The target is a DUF177 domain-containing protein from Clostridium.

Target sequence: MKLNVSDLLSEEVVTKDINVTVEEKGFYDGSEYIKLLEPLKFSGTLSKEGDILLLEGRINTLLELTCSRCLGKFSYAVNVAITEKFTNNNKENKDDEAIFIDSNIIDITEIIENNIILILPIKRLCSENCKGLCQQCGTNLNNSKCQCKSDDIDPRLAKLKDMFFTD

Starting minibinder sequence: NKREEELIMLQIIKVLAKIVVELRMKGLSKEDAMALIAAIAKYMTKEQRRMFRKNVRYNMKLAEEAAQ

All structures and effects on binding are computed estimates, and none has been tested experimentally.

Problem: Is there reason to worry that Glu31Lys in the binder might wreck binding?

Solution: No, it is predicted to leave binding alone. Neither side chain makes steady contact with the target from this site in helix 2, which may explain why the charge reversal is tolerated. The starting design remains the incumbent, the best so far and the basis for the next design.

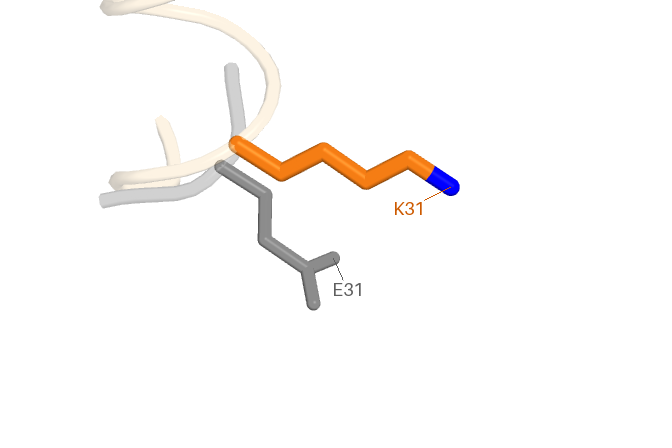
Glu31Lys has the old side chain in gray and the new in orange, with no target residue (otherwise blue) near enough to draw. Each close-up shows one of several predicted models, with close polar atoms joined by dashes; the text goes by what most predictions agree on, which may be fewer bonds.

Problem: How does Leu7Lys change affinity for the target?

Solution: Predicted affinity is about unchanged, and the incumbent stays. Like leucine, lysine rests against target Tyr28 from helix 1. It also touches target Ile117, forms a salt bridge with Glu113 and hydrogen-bonds to Asn114. However, binder Arg3 loses its hold on target Glu110 and Asn114, possibly cancelling the gain.

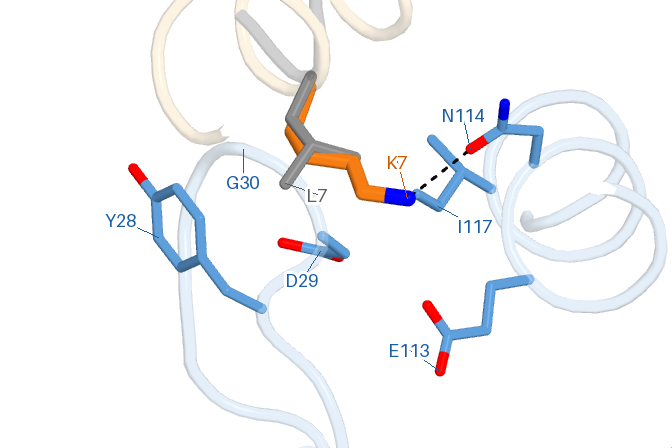
Leu7Lys is shown with target Tyr28, Glu113, Asn114 and Ile117.

Problem: Does Leu7Met improve binding, or is it a liability?

Solution: Neither; it is modeled as neutral and is not kept. The flexible methionine retains target Tyr28 and reaches Asp29 and Ile117, while binder Arg53 loses a salt bridge to target Asp96. Extra contacts at position 7 again bring no net benefit.

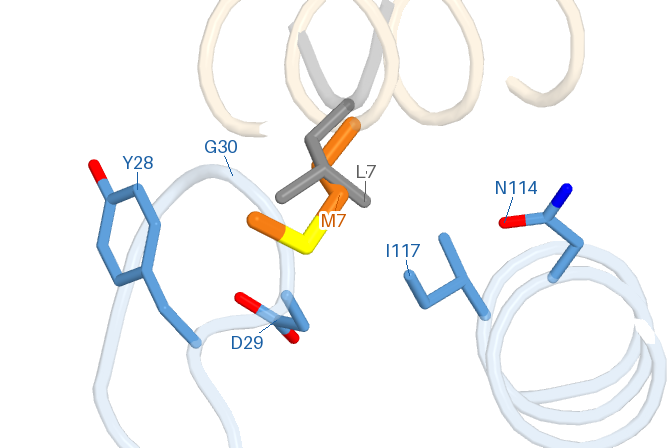
Leu7Met is shown with target Tyr28, Asp29 and Ile117.

Problem: Rate Met51Asp+Asn55Tyr+Arg57His: helps, hurts, or neutral?

Solution: It hurts predicted binding severely and is dropped. In the incumbent's helix 3, Met51 grazes target Leu118, Asn55 lies against that leucine and hydrogen-bonds to its backbone, and Arg57 pairs with target Glu97. The new design cannot be placed reliably, so its contacts are unknown. Added charge and bulk beside a hydrophobic residue, or a lost salt bridge, could be responsible, but no mutation can be singled out.

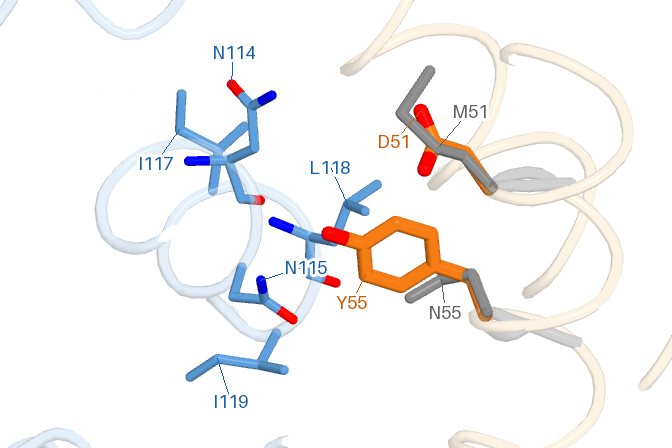
Asn55Tyr and Met51Asp are overlaid on the incumbent's pose near target Asn115, Leu118 and Ile119.

Problem: Should Ile8Glu raise concern about binding?

Solution: No, it is expected to enhance binding, and this design becomes the incumbent. Isoleucine in helix 1 sits against target Gly30. Glutamate keeps that contact and also meets target Tyr28, forming a hydrogen bond that isoleucine cannot offer. That bond plausibly helps, although contacts also shift elsewhere, including a new hydrogen bond from binder Lys54 to target Asn115.

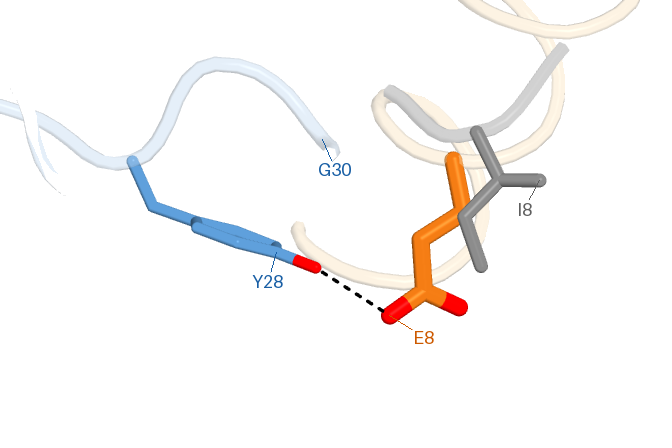
Ile8Glu is shown with target Tyr28 and Gly30.

Problem: What does Tyr58Leu do to affinity?

Solution: It lowers predicted affinity, so tyrosine stays. From helix 3, the aromatic side chain covers target Leu118 and Ile119, whereas leucine only brushes Ile119. This hydrophobic patch seems to need the reach of the larger residue.

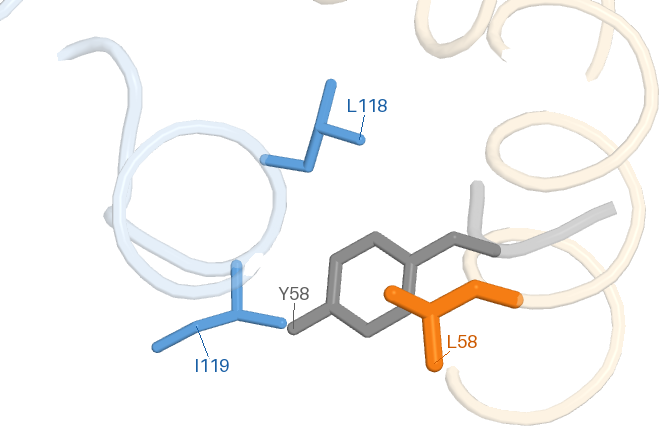
Tyr58Leu is shown with target Leu118 and Ile119.

Problem: Is Ile12Val an improvement or a liability?

Solution: Neither, according to the prediction, and the incumbent stands. Neither residue engages the target steadily from this helix 1 position, so trimming the side chain apparently costs little.

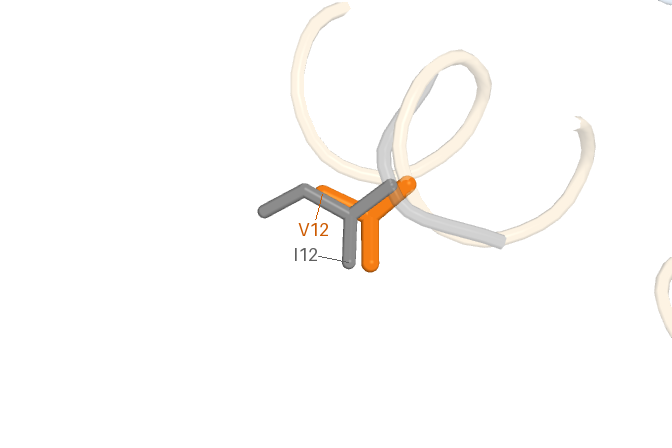
Ile12Val is shown with no target residue close enough to draw.

Problem: Does Lys14Arg help, hurt, or make no difference?

Solution: It is predicted to hurt and is discarded. Lysine in helix 1 donates hydrogen bonds to the backbone of target Ile117 and Leu120, despite the nearby positive charge of target Arg124. Arginine keeps these bonds and also bonds to the backbone of target Pro121, but binder Lys54 and Tyr58 lose contact with target Leu118. Its bulkier tip may unsettle the neighboring packing.

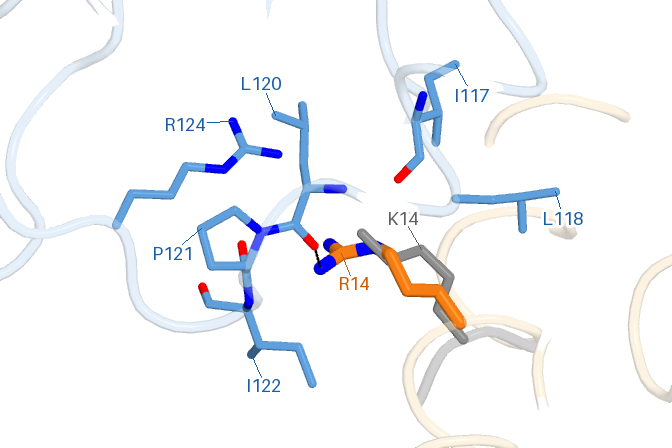
Lys14Arg is shown with target Ile117, Leu120, Pro121 and Arg124.

Problem: Is Lys54Leu a cause for worry?

Solution: Yes, binding is predicted to worsen, so lysine stays. From helix 3, it forms a salt bridge with target Glu84, hydrogen-bonds to Asn115 and leans on Leu118. Leucine gives these up for contact with target Glu97, which loses its salt bridge to binder Arg53. A nonpolar side chain seems poorly suited to this acidic region.

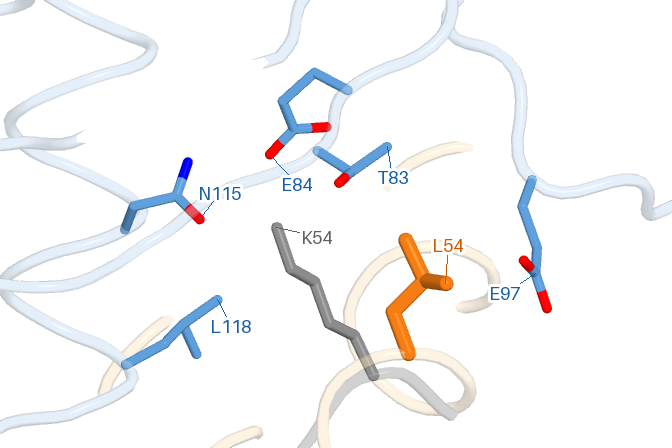
Lys54Leu is shown with target Glu84, Glu97, Asn115 and Leu118.

Problem: How does Lys46Arg change affinity for the target?

Solution: It raises predicted affinity and is carried forward. Lysine in helix 3 only skims target Asn90, while arginine hydrogen-bonds to the backbone of target Asp95 and Ala98. Its longer reach and broad guanidinium group probably suit the carbonyls of this loop.

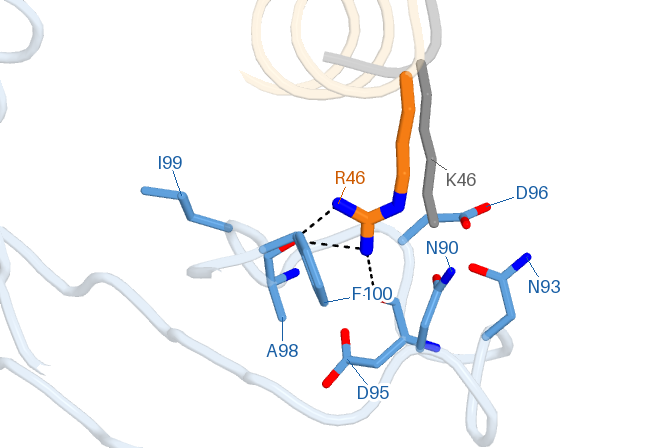
Lys46Arg is shown with target Asn90, Asp95 and Ala98.

Problem: Does Met51Leu improve binding, or is it a liability?

Solution: Neither; computed binding is similar, and methionine stays. It has no steady target contact in the incumbent, and leucine only just reaches target Leu118. Binder Asn55 gains a hydrogen bond to that residue's backbone, but binder Arg46 and Arg53 lose some contacts with the target loop, perhaps evening things out.

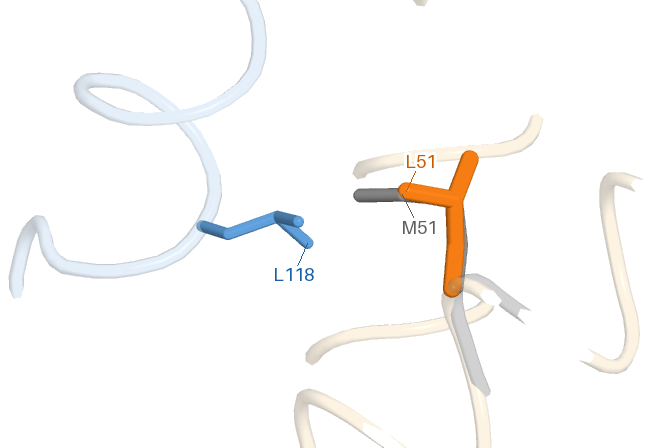
Met51Leu is shown with target Leu118.

Problem: Rate Glu22Asp+Glu31Lys+Ala41Gly: helps, hurts, or neutral?

Solution: It helps predicted binding, and all three mutations enter the incumbent. Position 22 in helix 1 and positions 31 and 41 in helix 2 have no steady target contact before or after. Elsewhere, target Leu118 gains contacts with binder Lys14 and Asn55 and loses those with binder Lys54 and Tyr58. The contacts do not explain the gain. Glu31Lys was neutral alone in an earlier design, and no single mutation can take the credit.

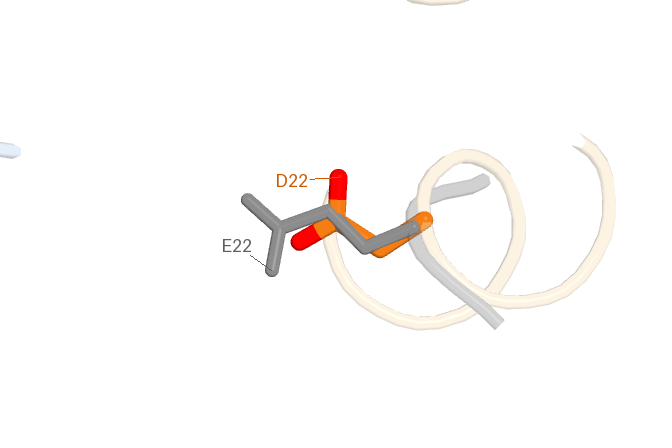
Glu22Asp is shown with no target residue close enough to draw.

Problem: Might Ile12Val+Arg46Lys+Glu47Asn damage binding?

Solution: No, modeled binding holds steady, and the incumbent is retained. Binder position 12 still lacks steady contact, and position 47 in helix 3 grazes target Ile99 either way. Lysine at 46 gives up arginine's hydrogen bond to the backbone of target Ala98. Arginine's earlier advantage may therefore depend on context, or the accompanying mutations may compensate.

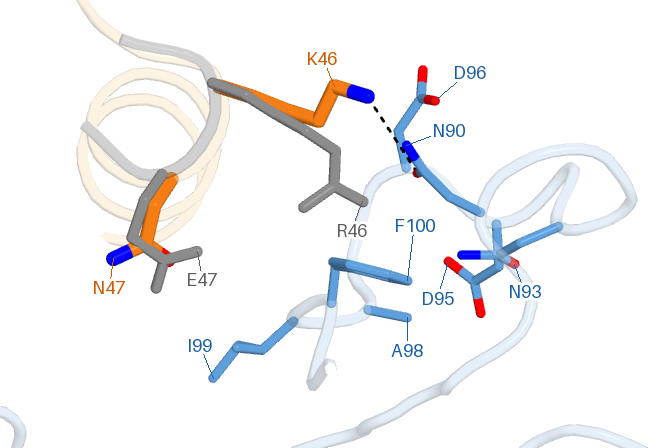
Arg46Lys and Glu47Asn are shown with target Asp95, Ala98 and Ile99.

Problem: How does affinity respond to Lys14Ile?

Solution: It is predicted to fall, so lysine stays. Isoleucine preserves the packing against target Ile117, Leu118 and Ile122 and removes the like charge near target Arg124. However, it cannot make lysine's hydrogen bonds to the backbone of target Ile117 and Leu120. Together with the arginine result, this suggests that the site needs both a donor and lysine's slim shape.

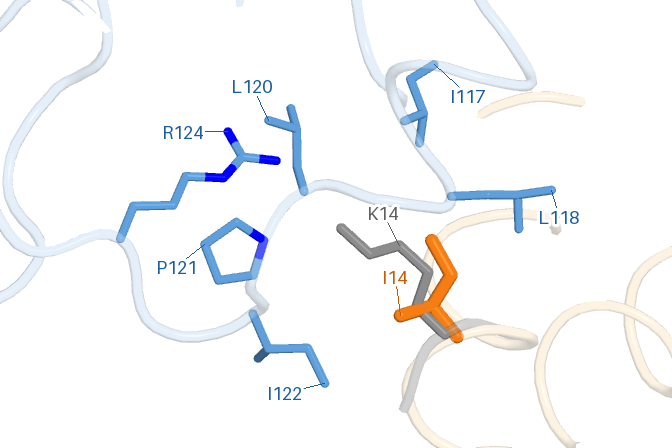
Lys14Ile is shown with target Ile117, Leu118, Leu120 and Ile122.

Problem: Is Gln11Arg an asset or a liability?

Solution: It is a serious liability for predicted binding and is rejected. Glutamine in helix 1 hydrogen-bonds to the backbone of target Asp29 and rests on Gly30. Arginine bonds to the backbone of target Gly30 instead and extends to Ser31. Meanwhile, target Tyr28 loses its contact with binder Glu4 and its hydrogen bond with binder Glu8. The longer side chain may change how the helix sits against this loop.

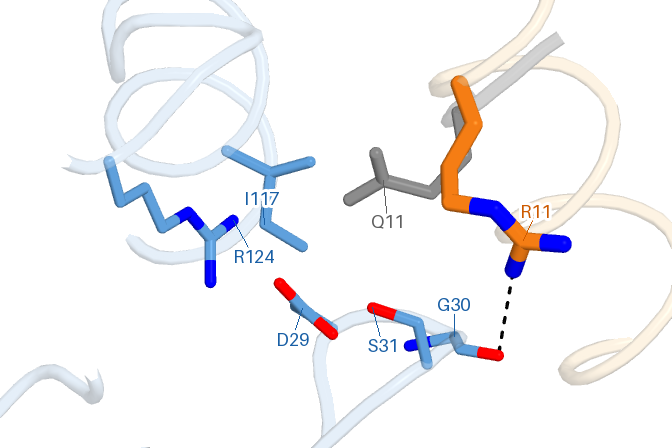
Gln11Arg is shown with target Asp29, Gly30 and Ser31.

Problem: Is Val15Gln helpful, harmful, or neutral?

Solution: It is predicted to be neutral and is not adopted. Both side chains make only glancing contact with target Ile122 from helix 1, so polarity seems to matter little at this edge of the interface.

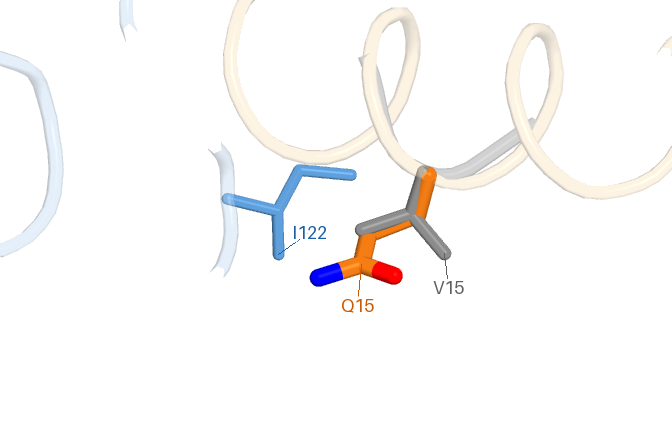
Val15Gln is shown with target Ile122.

Problem: Is there reason to worry about Arg53Lys?

Solution: No, binding is expected to stay much the same, and the incumbent stands. Arginine in helix 3 hydrogen-bonds to the backbone of target Asp96 and forms a salt bridge with Glu97. Lysine pairs with the side chain of target Asp96 instead, suggesting that this acidic loop accepts either positive residue.

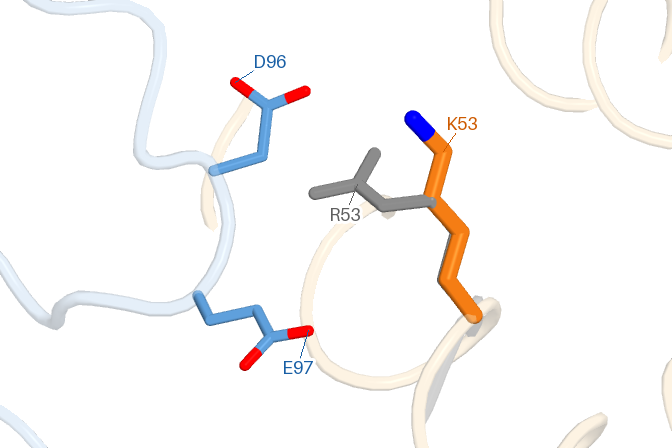
Arg53Lys is shown with target Asp96 and Glu97.

Problem: How does Leu7Pro+Leu10Met+Arg46Lys change affinity for the target?

Solution: It sharply lowers predicted affinity and is not kept. Proline retains target Tyr28 and adds Asp29, while methionine, also in helix 1, retains target Asn114 and Ile117 and adds Leu118. However, lysine loses the backbone bond to target Ala98, and binder Arg3 and Glu4 let go of target Glu110 and Tyr28, respectively. Proline lacks the backbone hydrogen that a helix uses for bonding and may distort helix 1, but this design does not isolate its effect.

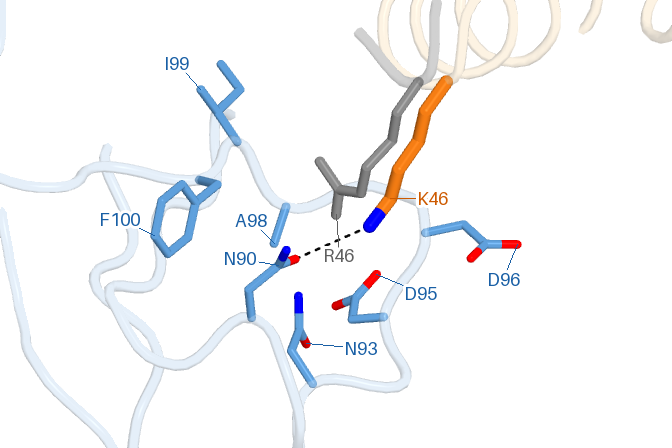
Arg46Lys is shown with target Asn90, Asp95 and Ala98.

The best design overall carries Ile8Glu+Glu22Asp+Glu31Lys+Ala41Gly+Lys46Arg. It is predicted to bind far better than the starting design, and its interface is modeled with confidence.

Final sequence: NKREEELEMLQIIKVLAKIVVDLRMKGLSKKDAMALIAAIGKYMTREQRRMFRKNVRYNMKLAEEAAQ

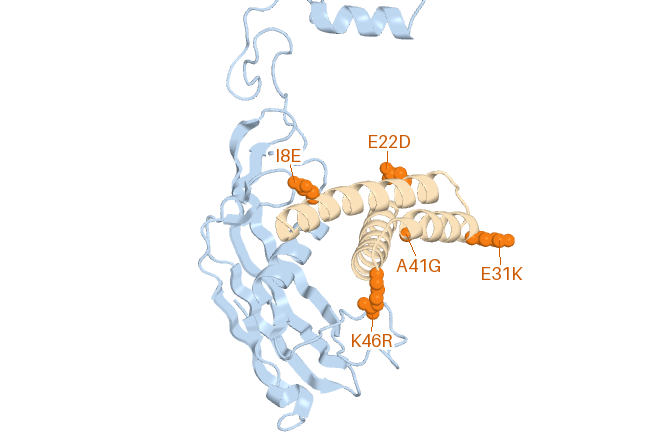
The final complex shows the target in pale blue, the binder in pale orange and the mutated side chains as orange spheres.

The predictions favor a binder that meets this target through helices 1 and 3, often by hydrogen-bonding to its backbone. On helix 1, they favor glutamate at 8 beside target Tyr28, glutamine at 11 against the target's Asp29 loop, and lysine at 14 for the backbone of target Ile117 and Leu120. Position 7 accepts leucine, methionine or lysine, each able to lie against target Tyr28.

On helix 3, the predictions favor positive side chains facing the target's acidic surface: lysine at 54 for target Glu84, arginine or lysine at 53 for target Asp96 and Glu97, and, less certainly, arginine at 46 for the loop backbone. Tyrosine at 58 supplies the reach to cover target Ile119. Binder Arg3, Arg50 and Arg57 also form salt bridges, and binder Asn55 bonds to the target backbone, although none is tested alone. The combined mutations at 22, 31 and 41 are favored for reasons that remain unclear.

The predictions argue against arginine at 11 or 14, hydrophobic replacements for the lysines at 14 and 54, and the smaller leucine at 58. They also strongly disfavor the combinations that put proline into helix 1 or change positions 51, 55 and 57 together.